# Designing a minibinder for a Mangrovibacterium outer membrane protein

Let's begin with an arginine. It sits on a strand of our target, a Mangrovibacterium outer membrane protein with a beta-barrel domain, where a hydrophobic patch meets a surface rich in aspartates.

Here is the target: MKQIALLFVAIAFAISAEAQEKNKEFKRSDIEFGLGMTFGADNNLYNNGGIGPYLRFEYRYNLKSIPIDLGFQTARSVLKISSDTDDNNKVDTDFIISNYHFFKKHNFDLYGGIGAGLVDFDYFGGSVRVGAKMVKHLNLTLEYMLLQQEDSHAVIALGFFF

And here is our starting minibinder, 91 residues long: MDIFIYLAIIFFYSKIVDRINKPIIRKTYRELPEEEREEYEKERKERKKKLIERAKEILPPEILEALLEIFDVDDPDDLDIFLSIVELFVP

Predicted structure:
Amino acid sequence: MKQIALLFVAIAFAISAEAQEKNKEFKRSDIEFGLGMTFGADNNLYNNGGIGPYLRFEYRYNLKSIPIDLGFQTARSVLKISSDTDDNNKVDTDFIISNYHFFKKHNFDLYGGIGAGLVDFDYFGGSVRVGAKMVKHLNLTLEYMLLQQEDSHAVIALGFFF
Amino acid sequence: MDIFIYLAIIFFYSKIVDRINKPIIRKTYRELPEEEREEYEKERKERKKKLIERAKEILPPEILEALLEIFDVDDPDDLDIFLSIVELFVP
Repeated sequence: MKQIALLFVAIAFAISAEAQEKNKEFKRSDIEFGLGMTFGADNNLYNNGGIGPYLRFEYRYNLKSIPIDLGFQTARSVLKISSDTDDNNKVDTDFIISNYHFFKKHNFDLYGGIGAGLVDFDYFGGSVRVGAKMVKHLNLTLEYMLLQQEDSHAVIALGFFF
Repeated sequence: MDIFIYLAIIFFYSKIVDRINKPIIRKTYRELPEEEREEYEKERKERKKKLIERAKEILPPEILEALLEIFDVDDPDDLDIFLSIVELFVP
């Protein structure tokens, strides 16, 4: 039951993304898949501690009248909390995001923004971000996740959007 | 497109399953008395073994083969990176 329902949701998402690509000229939406690295968890910036992988999916709607987008980010960070244990800590975030695009050229778009929402479907957290959208399909992001003490971390990620 | 869609599906599946079936896990290793650390280490090794088994079942063979070509799982440092990447997709 649960597995079948999840499959239907994923299929509906994929169908919606394809339909949205066909109508992209009339809607200013980005659908993004992003990969990157986490670091600085638990203030561990030294001795290569705290570095782990990161994955996100992000939807953004670009407003036409003002240089702001509104969106939703679902992400997972795998954090290295202590270099002595080899333990990993998964942190899942599901945030509403908004970005202000303060510099725009044809193939280059700089922004700064914020996010807020659920962490591990348990508690409320936030984020701050800066980034560059390049060649209409690449999004380089530096993000700081403002979470409970040990979970706060930085992210650098490269996103591919359509 | 097939492999991207499959990776997205297992990613979302893993997020939901981890939330439904697992308690919220906080970093408690620092709070353990020294006498309990040996048992914690044994449980950690078992969790890593189970994670490898689940990765073989869930990940597409093409992705698993690529990761094993990049990372030498006999090297402890490479194994740790490999398992970290696996945790992105696997409950």

That arginine is the target's Arg76, and the binder's first and fourth helices both reach it. Each trial makes substitutions in the best binder so far, which we call the parent. Every structure and binding change here is a computer prediction, not an experimental observation.

## Trial 1

We start in helix 1, with Ile9 to Leu and Arg19 to Glu. The predicted affinity trails the parent's by a wide margin, and no reliable pose emerges. In the parent, Ile9 has no lasting contact, while Arg19 lies against the target's Asp120 and Phe121 and hydrogen bonds to the Asp120 backbone. A glutamate beside that aspartate may be repelled, though we cannot separate the two substitutions.

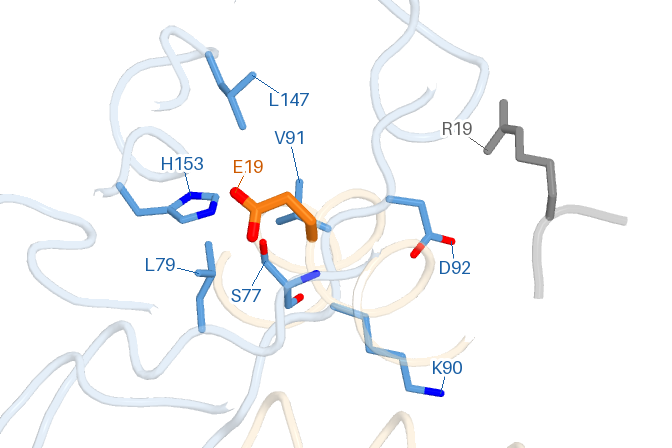
Arg19 to Glu on the parent's pose, with the old side chain gray, the new one orange, and target residues including Lys90 and Asp92 blue. Throughout, dashed lines are the polar contacts of just the one model drawn; the description keeps to bonds found in a majority of the models.

## Trial 2

Next come Ile5 to Thr in helix 1 and Phe71 to Tyr in a loop. Modelled binding is better than the parent's, so we keep both. Both add polarity, but neither position steadily touches the target before or after, so their contacts don't explain the gain. Elsewhere, the backbone of binder Glu87 gains a hydrogen bond to target Lys90.

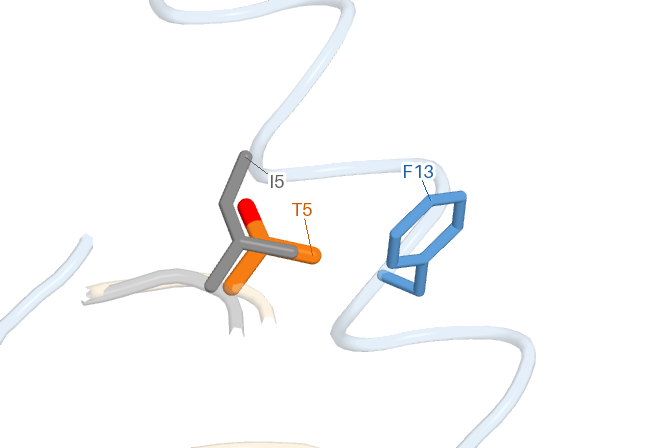
Ile5 to Thr, with the target's Phe13.

## Trial 3

The Tyr29 to Phe variant shows essentially unchanged predicted binding, and the parent stays. Without its hydroxyl, this loop residue no longer rests on target Thr85. Binder Arg30 also loses a salt bridge to target Asp42, while the backbone of binder Leu88 gains a hydrogen bond to target Arg76. These changes may be minor, or may cancel.

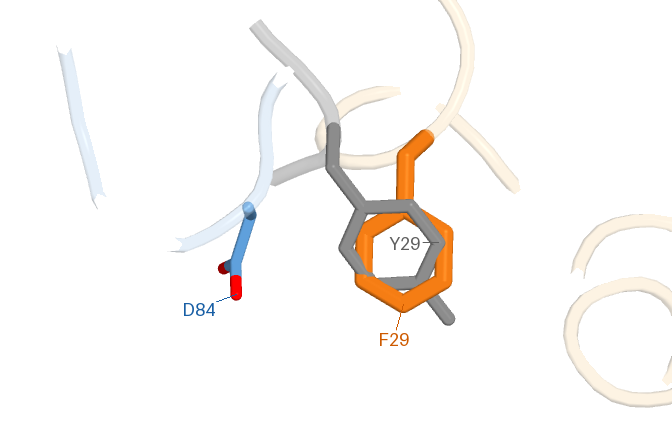
Tyr29 to Phe, with the parent laid onto the new pose and target Asp84 shown.

## Trial 4

Should we change Thr5 to Leu and Ser84 to Val, recognition of the target is expected to deteriorate sharply. The variant finds no dependable pose. Thr5 has no steady partner, but Ser84, in helix 4, sits against target Pro53. Perhaps a branched valine crowds that spot, although either substitution could be responsible.

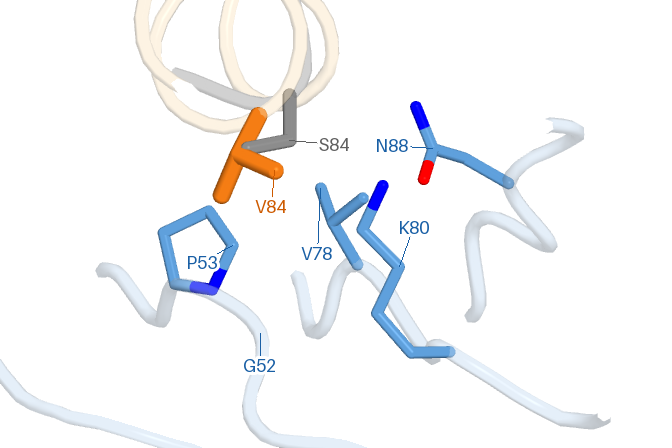
Ser84 to Val on the parent's pose, with target Pro53, Val78, Lys80 and Asn88.

## Trial 5

Now take Asp18 to Val in helix 1 and Arg47 to Glu in helix 2. The computed affinity falls far short of the parent's. Asp18 forms salt bridges with target Arg76 and Lys90, whereas valine only grazes target Arg76 and Asp92. Arg47 pairs with target Asp87, and glutamate loses that contact. Giving up complementary charges in both places probably explains the cost.

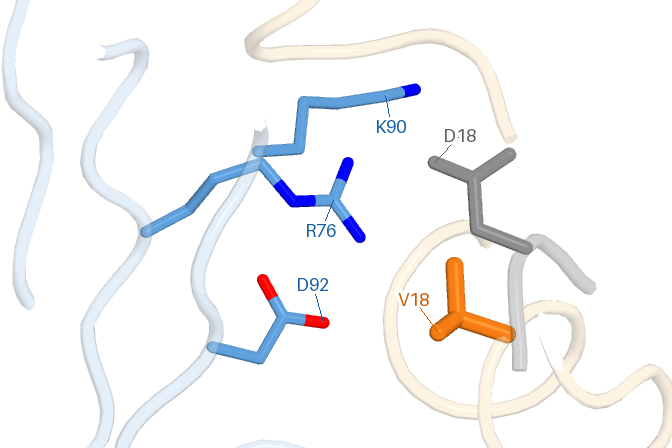
Asp18 to Val, with target Arg76, Lys90 and Asp92.

## Trial 6

After Ser14 to Ile and Glu87 to Asp, predicted binding is much worse than the parent's, with no trustworthy pose. In helix 1, isoleucine removes the hydroxyl of a serine that hydrogen bonds to target Arg76. In helix 4, aspartate shortens a side chain that lies along target Asn88 and Lys90. Either loss could matter.

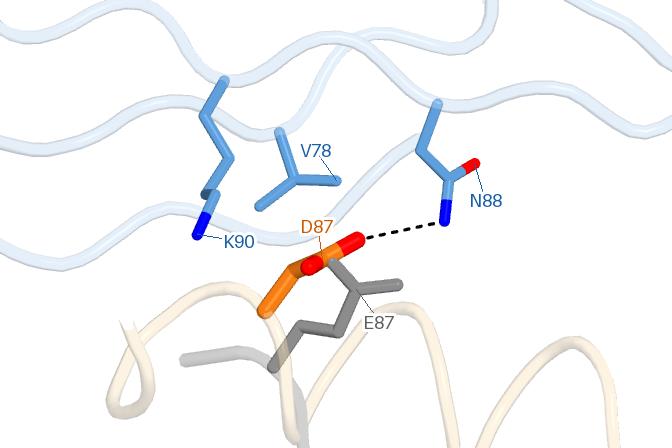
Glu87 to Asp, with target Val78, Asn88 and Lys90.

## Trial 7

The variant with Lys15 to Gln and Ile24 to Pro shows reduced binding in the prediction. Lys15, in helix 1, hydrogen bonds to target Thr74 and the backbones of Ala75 and Thr93, touches Asp92 and forms a salt bridge with Asp94. The neutral glutamine keeps only the Thr74 and Ala75 bonds. In the loop, proline loses Ile24's contact with target Asp122. The pose shifts and other contacts go too, so the missing charge may be only part of the explanation.

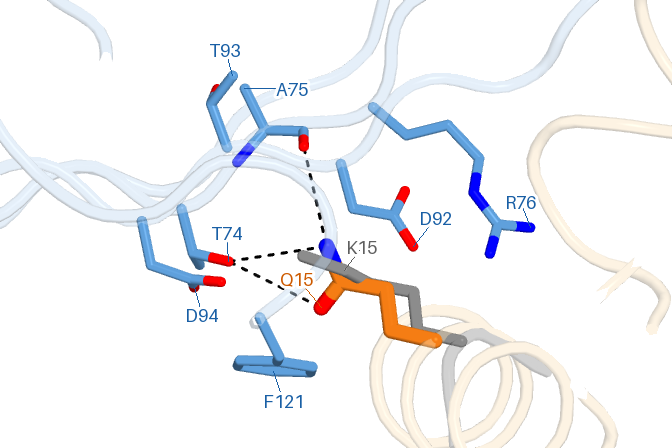
Lys15 to Gln, with target residues including Thr74, Ala75, Thr93 and Asp94.

## Trial 8

Should we change Asp18 to Glu and Leu88 to Ala, modelled recognition deteriorates severely, leaving no convincing pose. Leu88, in helix 4, nestles among the target's Pro53, Tyr54, Leu55, Arg76 and Val78. Alanine would leave much of that surface uncovered. Glutamate keeps the charge at position 18, but its extra length may disturb the salt bridges.

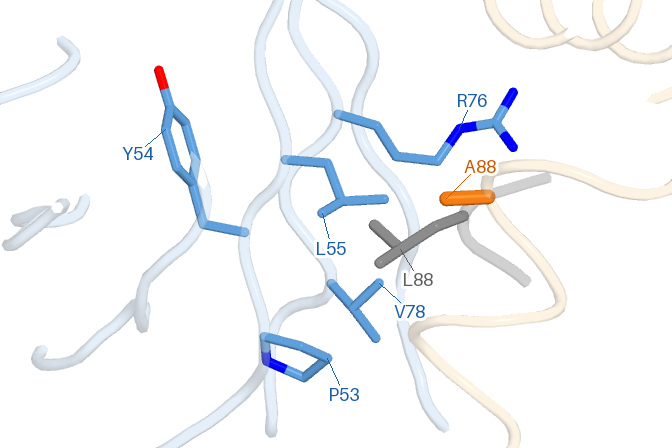
Leu88 to Ala, with target Pro53, Tyr54, Leu55, Arg76 and Val78.

## Trial 9

Here Asp18 to Glu comes with Leu88 to Val. The predicted affinity again lags far behind the parent's, and the pose is uncertain. Valine is larger than alanine, yet may still lack leucine's reach into the hydrophobic patch. Notice, though, that both trials share Glu18, so neither isolates the leucine.

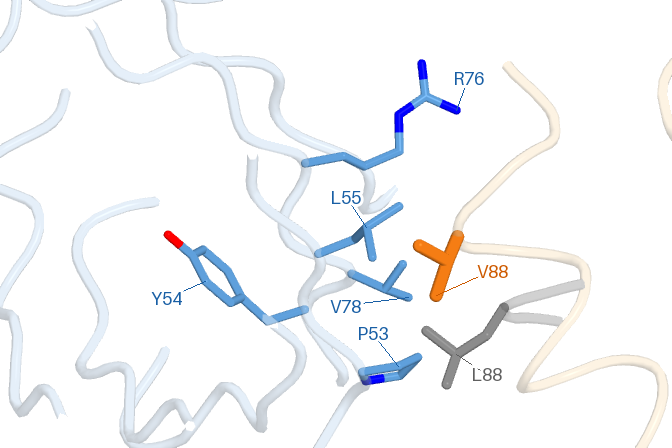
Leu88 to Val, with target Pro53, Tyr54, Leu55, Arg76 and Val78.

## Trial 10

With Asp18 to Thr and Ile24 to Arg, computed binding is about level with that of the parent, which we retain. Threonine trades the salt bridges for a hydrogen bond to target Arg76, and position 24 loses touch with target Asp122. As the pose shifts, some other contacts break, but binder Arg19 gains salt bridges to target Asp92 and Asp120. So the charge at position 18 seems dispensable here, perhaps because new interactions compensate.

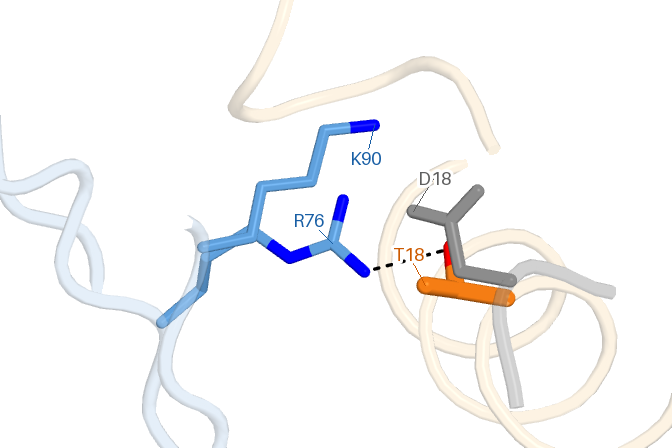
Asp18 to Thr, with target Arg76 and Lys90.

## Trial 11

The Lys15 to Glu variant shows greatly reduced predicted binding and cannot be placed reliably. This time we can attribute the result to one position. Lysine offers hydrogen bond donors and a positive charge beside target Asp92 and Asp94. Glutamate offers neither, and those aspartates probably repel it.

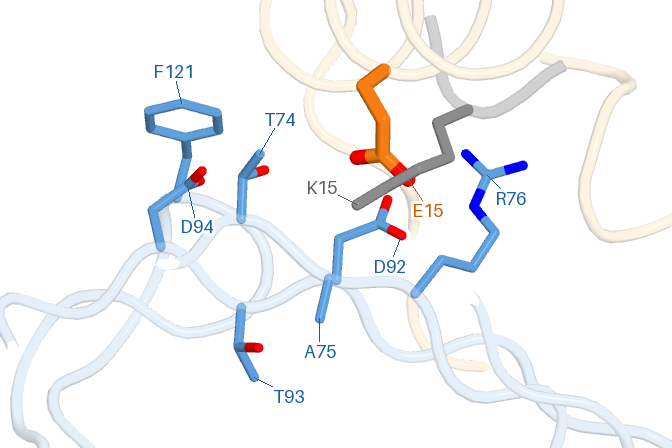
Lys15 to Glu, with target residues including Thr74, Asp92 and Asp94.

## Trial 12

If we make two loop substitutions, Lys22 to Tyr and Glu31 to Arg, recognition is predicted to deteriorate steeply, with no credible pose. Lys22 sits near target Lys90, so removing its charge might have seemed helpful, and Glu31 has no steady partner on the target. The contacts don't explain this result.

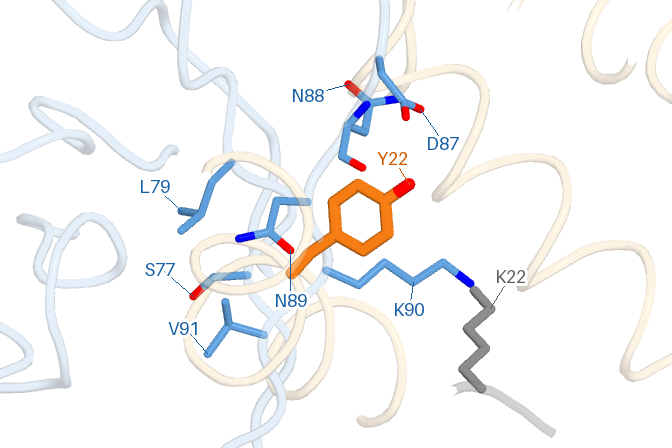
Lys22 to Tyr on the parent's pose, with target residues including Asn88, Asn89 and Lys90.

## Trial 13

Consider Phe11 to Trp in helix 1 and Leu83 to His in helix 4. The modelled affinity is far below the parent's, and no clear pose emerges. Phe11 fits against target Leu55, Phe57, Ala75 and Arg76, while Leu83 only brushes target Asn88. The larger tryptophan may not fit, although the histidine could also contribute.

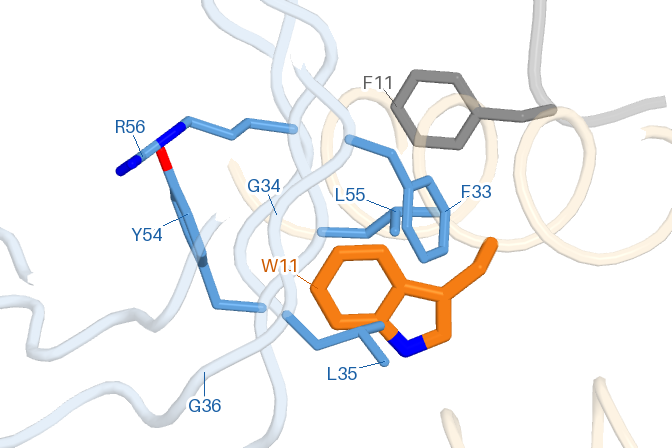
Phe11 to Trp on the parent's pose, with target residues including Phe33, Tyr54 and Leu55.

## Trial 14

After Glu87 to Gln, predicted binding is better than the parent's, and we carry it forward. In a shifted pose, the residue keeps its backbone hydrogen bond to target Arg76 and lies against target Val78 and Lys90. Its hydrogen bonds to target Asn88 and Lys90 disappear, as does one between binder Tyr40 and target Asp87. Why a gain, then? Possibly a neutral amide is easier to bury on this largely acidic surface.

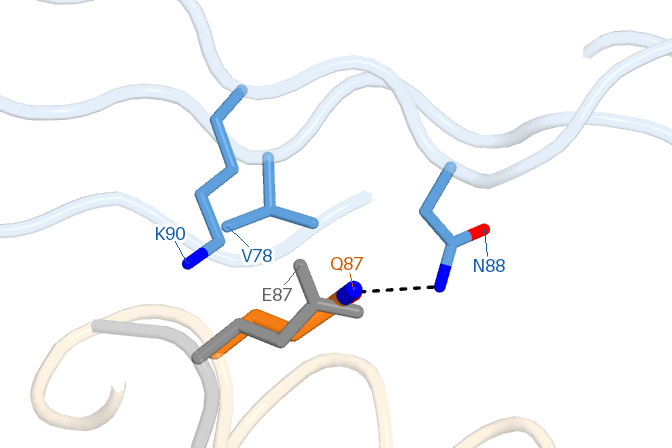
Glu87 to Gln, with target Val78, Asn88 and Lys90.

## Trial 15

The variant with Phe4 to Trp and Arg19 to Met, both in helix 1, shows weaker computed binding. Phe4 touches target Phe33 and Phe57, but tryptophan keeps only Phe33. Methionine preserves the contact with target Phe121 while removing a positive charge near an acidic loop. Either change may outweigh the polar contacts gained elsewhere.

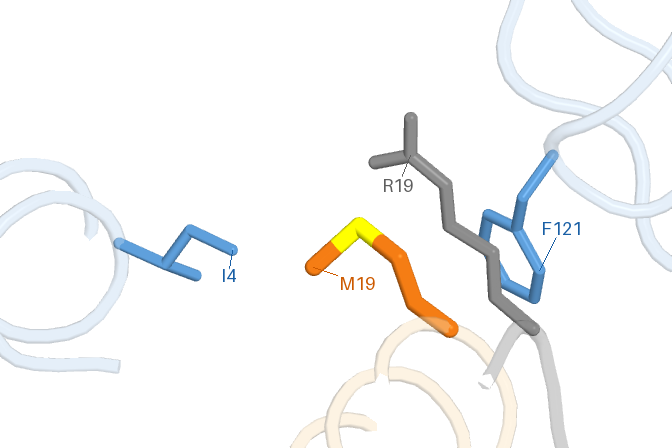
Arg19 to Met, with the parent laid onto the new pose and target Ile4 and Phe121 shown.

## Trial 16

Should we change Lys22 to His and Asp80 to Tyr, recognition is expected to become far poorer. In the current parent, Lys22 hydrogen bonds to the backbone of target Lys90 and pairs with target Asp120; histidine does neither. In helix 4, tyrosine rests on target Lys80 and Asn88 but gives up Asp80's salt bridge to that lysine. The pose shifts, and the new packing apparently cannot replace the lost charge pairs.

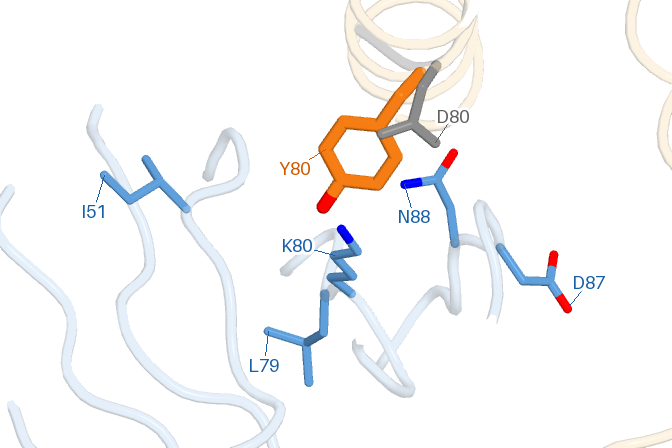
Asp80 to Tyr, with the parent laid onto the new pose and target residues including Lys80 and Asn88.

## Trial 17

Now take Ala8 to Phe and Arg44 to Leu. The predicted affinity exceeds the parent's, and we keep both. In helix 1, phenylalanine offers target Phe57 an aromatic ring in place of a methyl group. In helix 2, Arg44 only skims target Asp84 and Asp86, whereas leucine settles against target Thr85 and Asp87. The pose shifts, and binder Tyr40 gains contact with that threonine and a hydrogen bond to target Asp87. Closer packing is a plausible reason, but neither substitution can take sole credit.

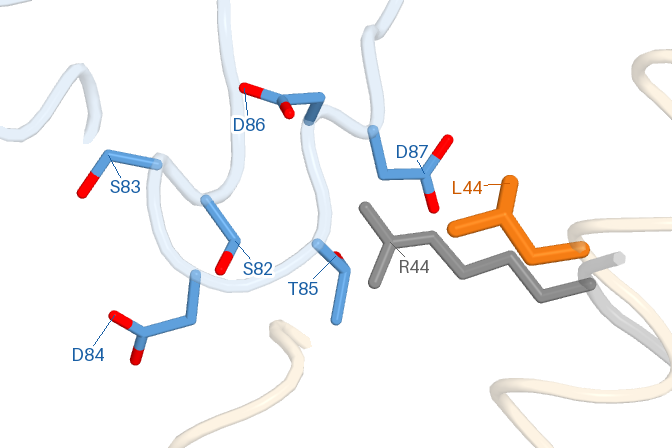
Arg44 to Leu, with the target's Ser82 through Asp87.

## Trial 18

After Thr28 to Phe and Asp80 to Ser, modelled binding is much worse than the parent's, with no reliable pose. Thr28, in a loop, touches target Ile81, and Asp80 now lies against the like-charged target Asp86. Serine should ease that repulsion, so the contacts give no clear answer. The phenylalanine may be too bulky, or the aspartate may matter in another way.

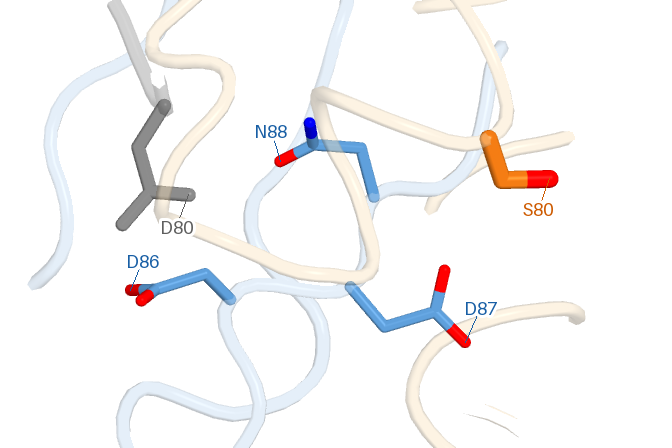
Asp80 to Ser on the parent's pose, with target Asp86, Asp87 and Asn88.

## What this target wants from a binder

Our best design comes from trial 17 and is predicted to bind far better than the start. It carries Ile5 to Thr, Ala8 to Phe, Arg44 to Leu, Phe71 to Tyr and Glu87 to Gln.

Here is its sequence: MDIFTYLFIIFFYSKIVDRINKPIIRKTYRELPEEEREEYEKELKERKKKLIERAKEILPPEILEALLEIYDVDDPDDLDIFLSIVQLFVP

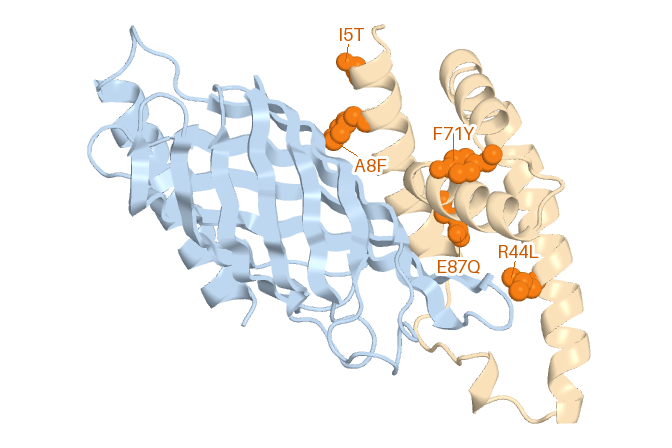
The final complex, with the target pale blue, the binder pale orange, and side chains that differ from the start as orange spheres.

The predictions favor hydrophobic cover for the target's Phe33, Pro53, Leu55 and Phe57, supplied by binder phenylalanines at 4, 8, 11 and 89 and leucine at 88. Around target Arg76, they favor polar partners: serine at 14, aspartate or possibly threonine at 18, and glutamine over glutamate at 87. The clearest charge preference is for binder Lys15, beside target Asp94. Binder Arg19 and Arg47 meet target Asp122 and Asp87, while binder Tyr40 and Leu44 cover target Thr85 and Asp87.

As for what to avoid, the predictions argue most directly against a negative charge at binder position 15. With less certainty, because those substitutions come in pairs, they also discourage shrinking Leu88, putting tryptophan at 4 or 11, placing branched hydrophobic residues at 14, 18 or 84, and giving up the existing charges at 19, 22, 47 or 80.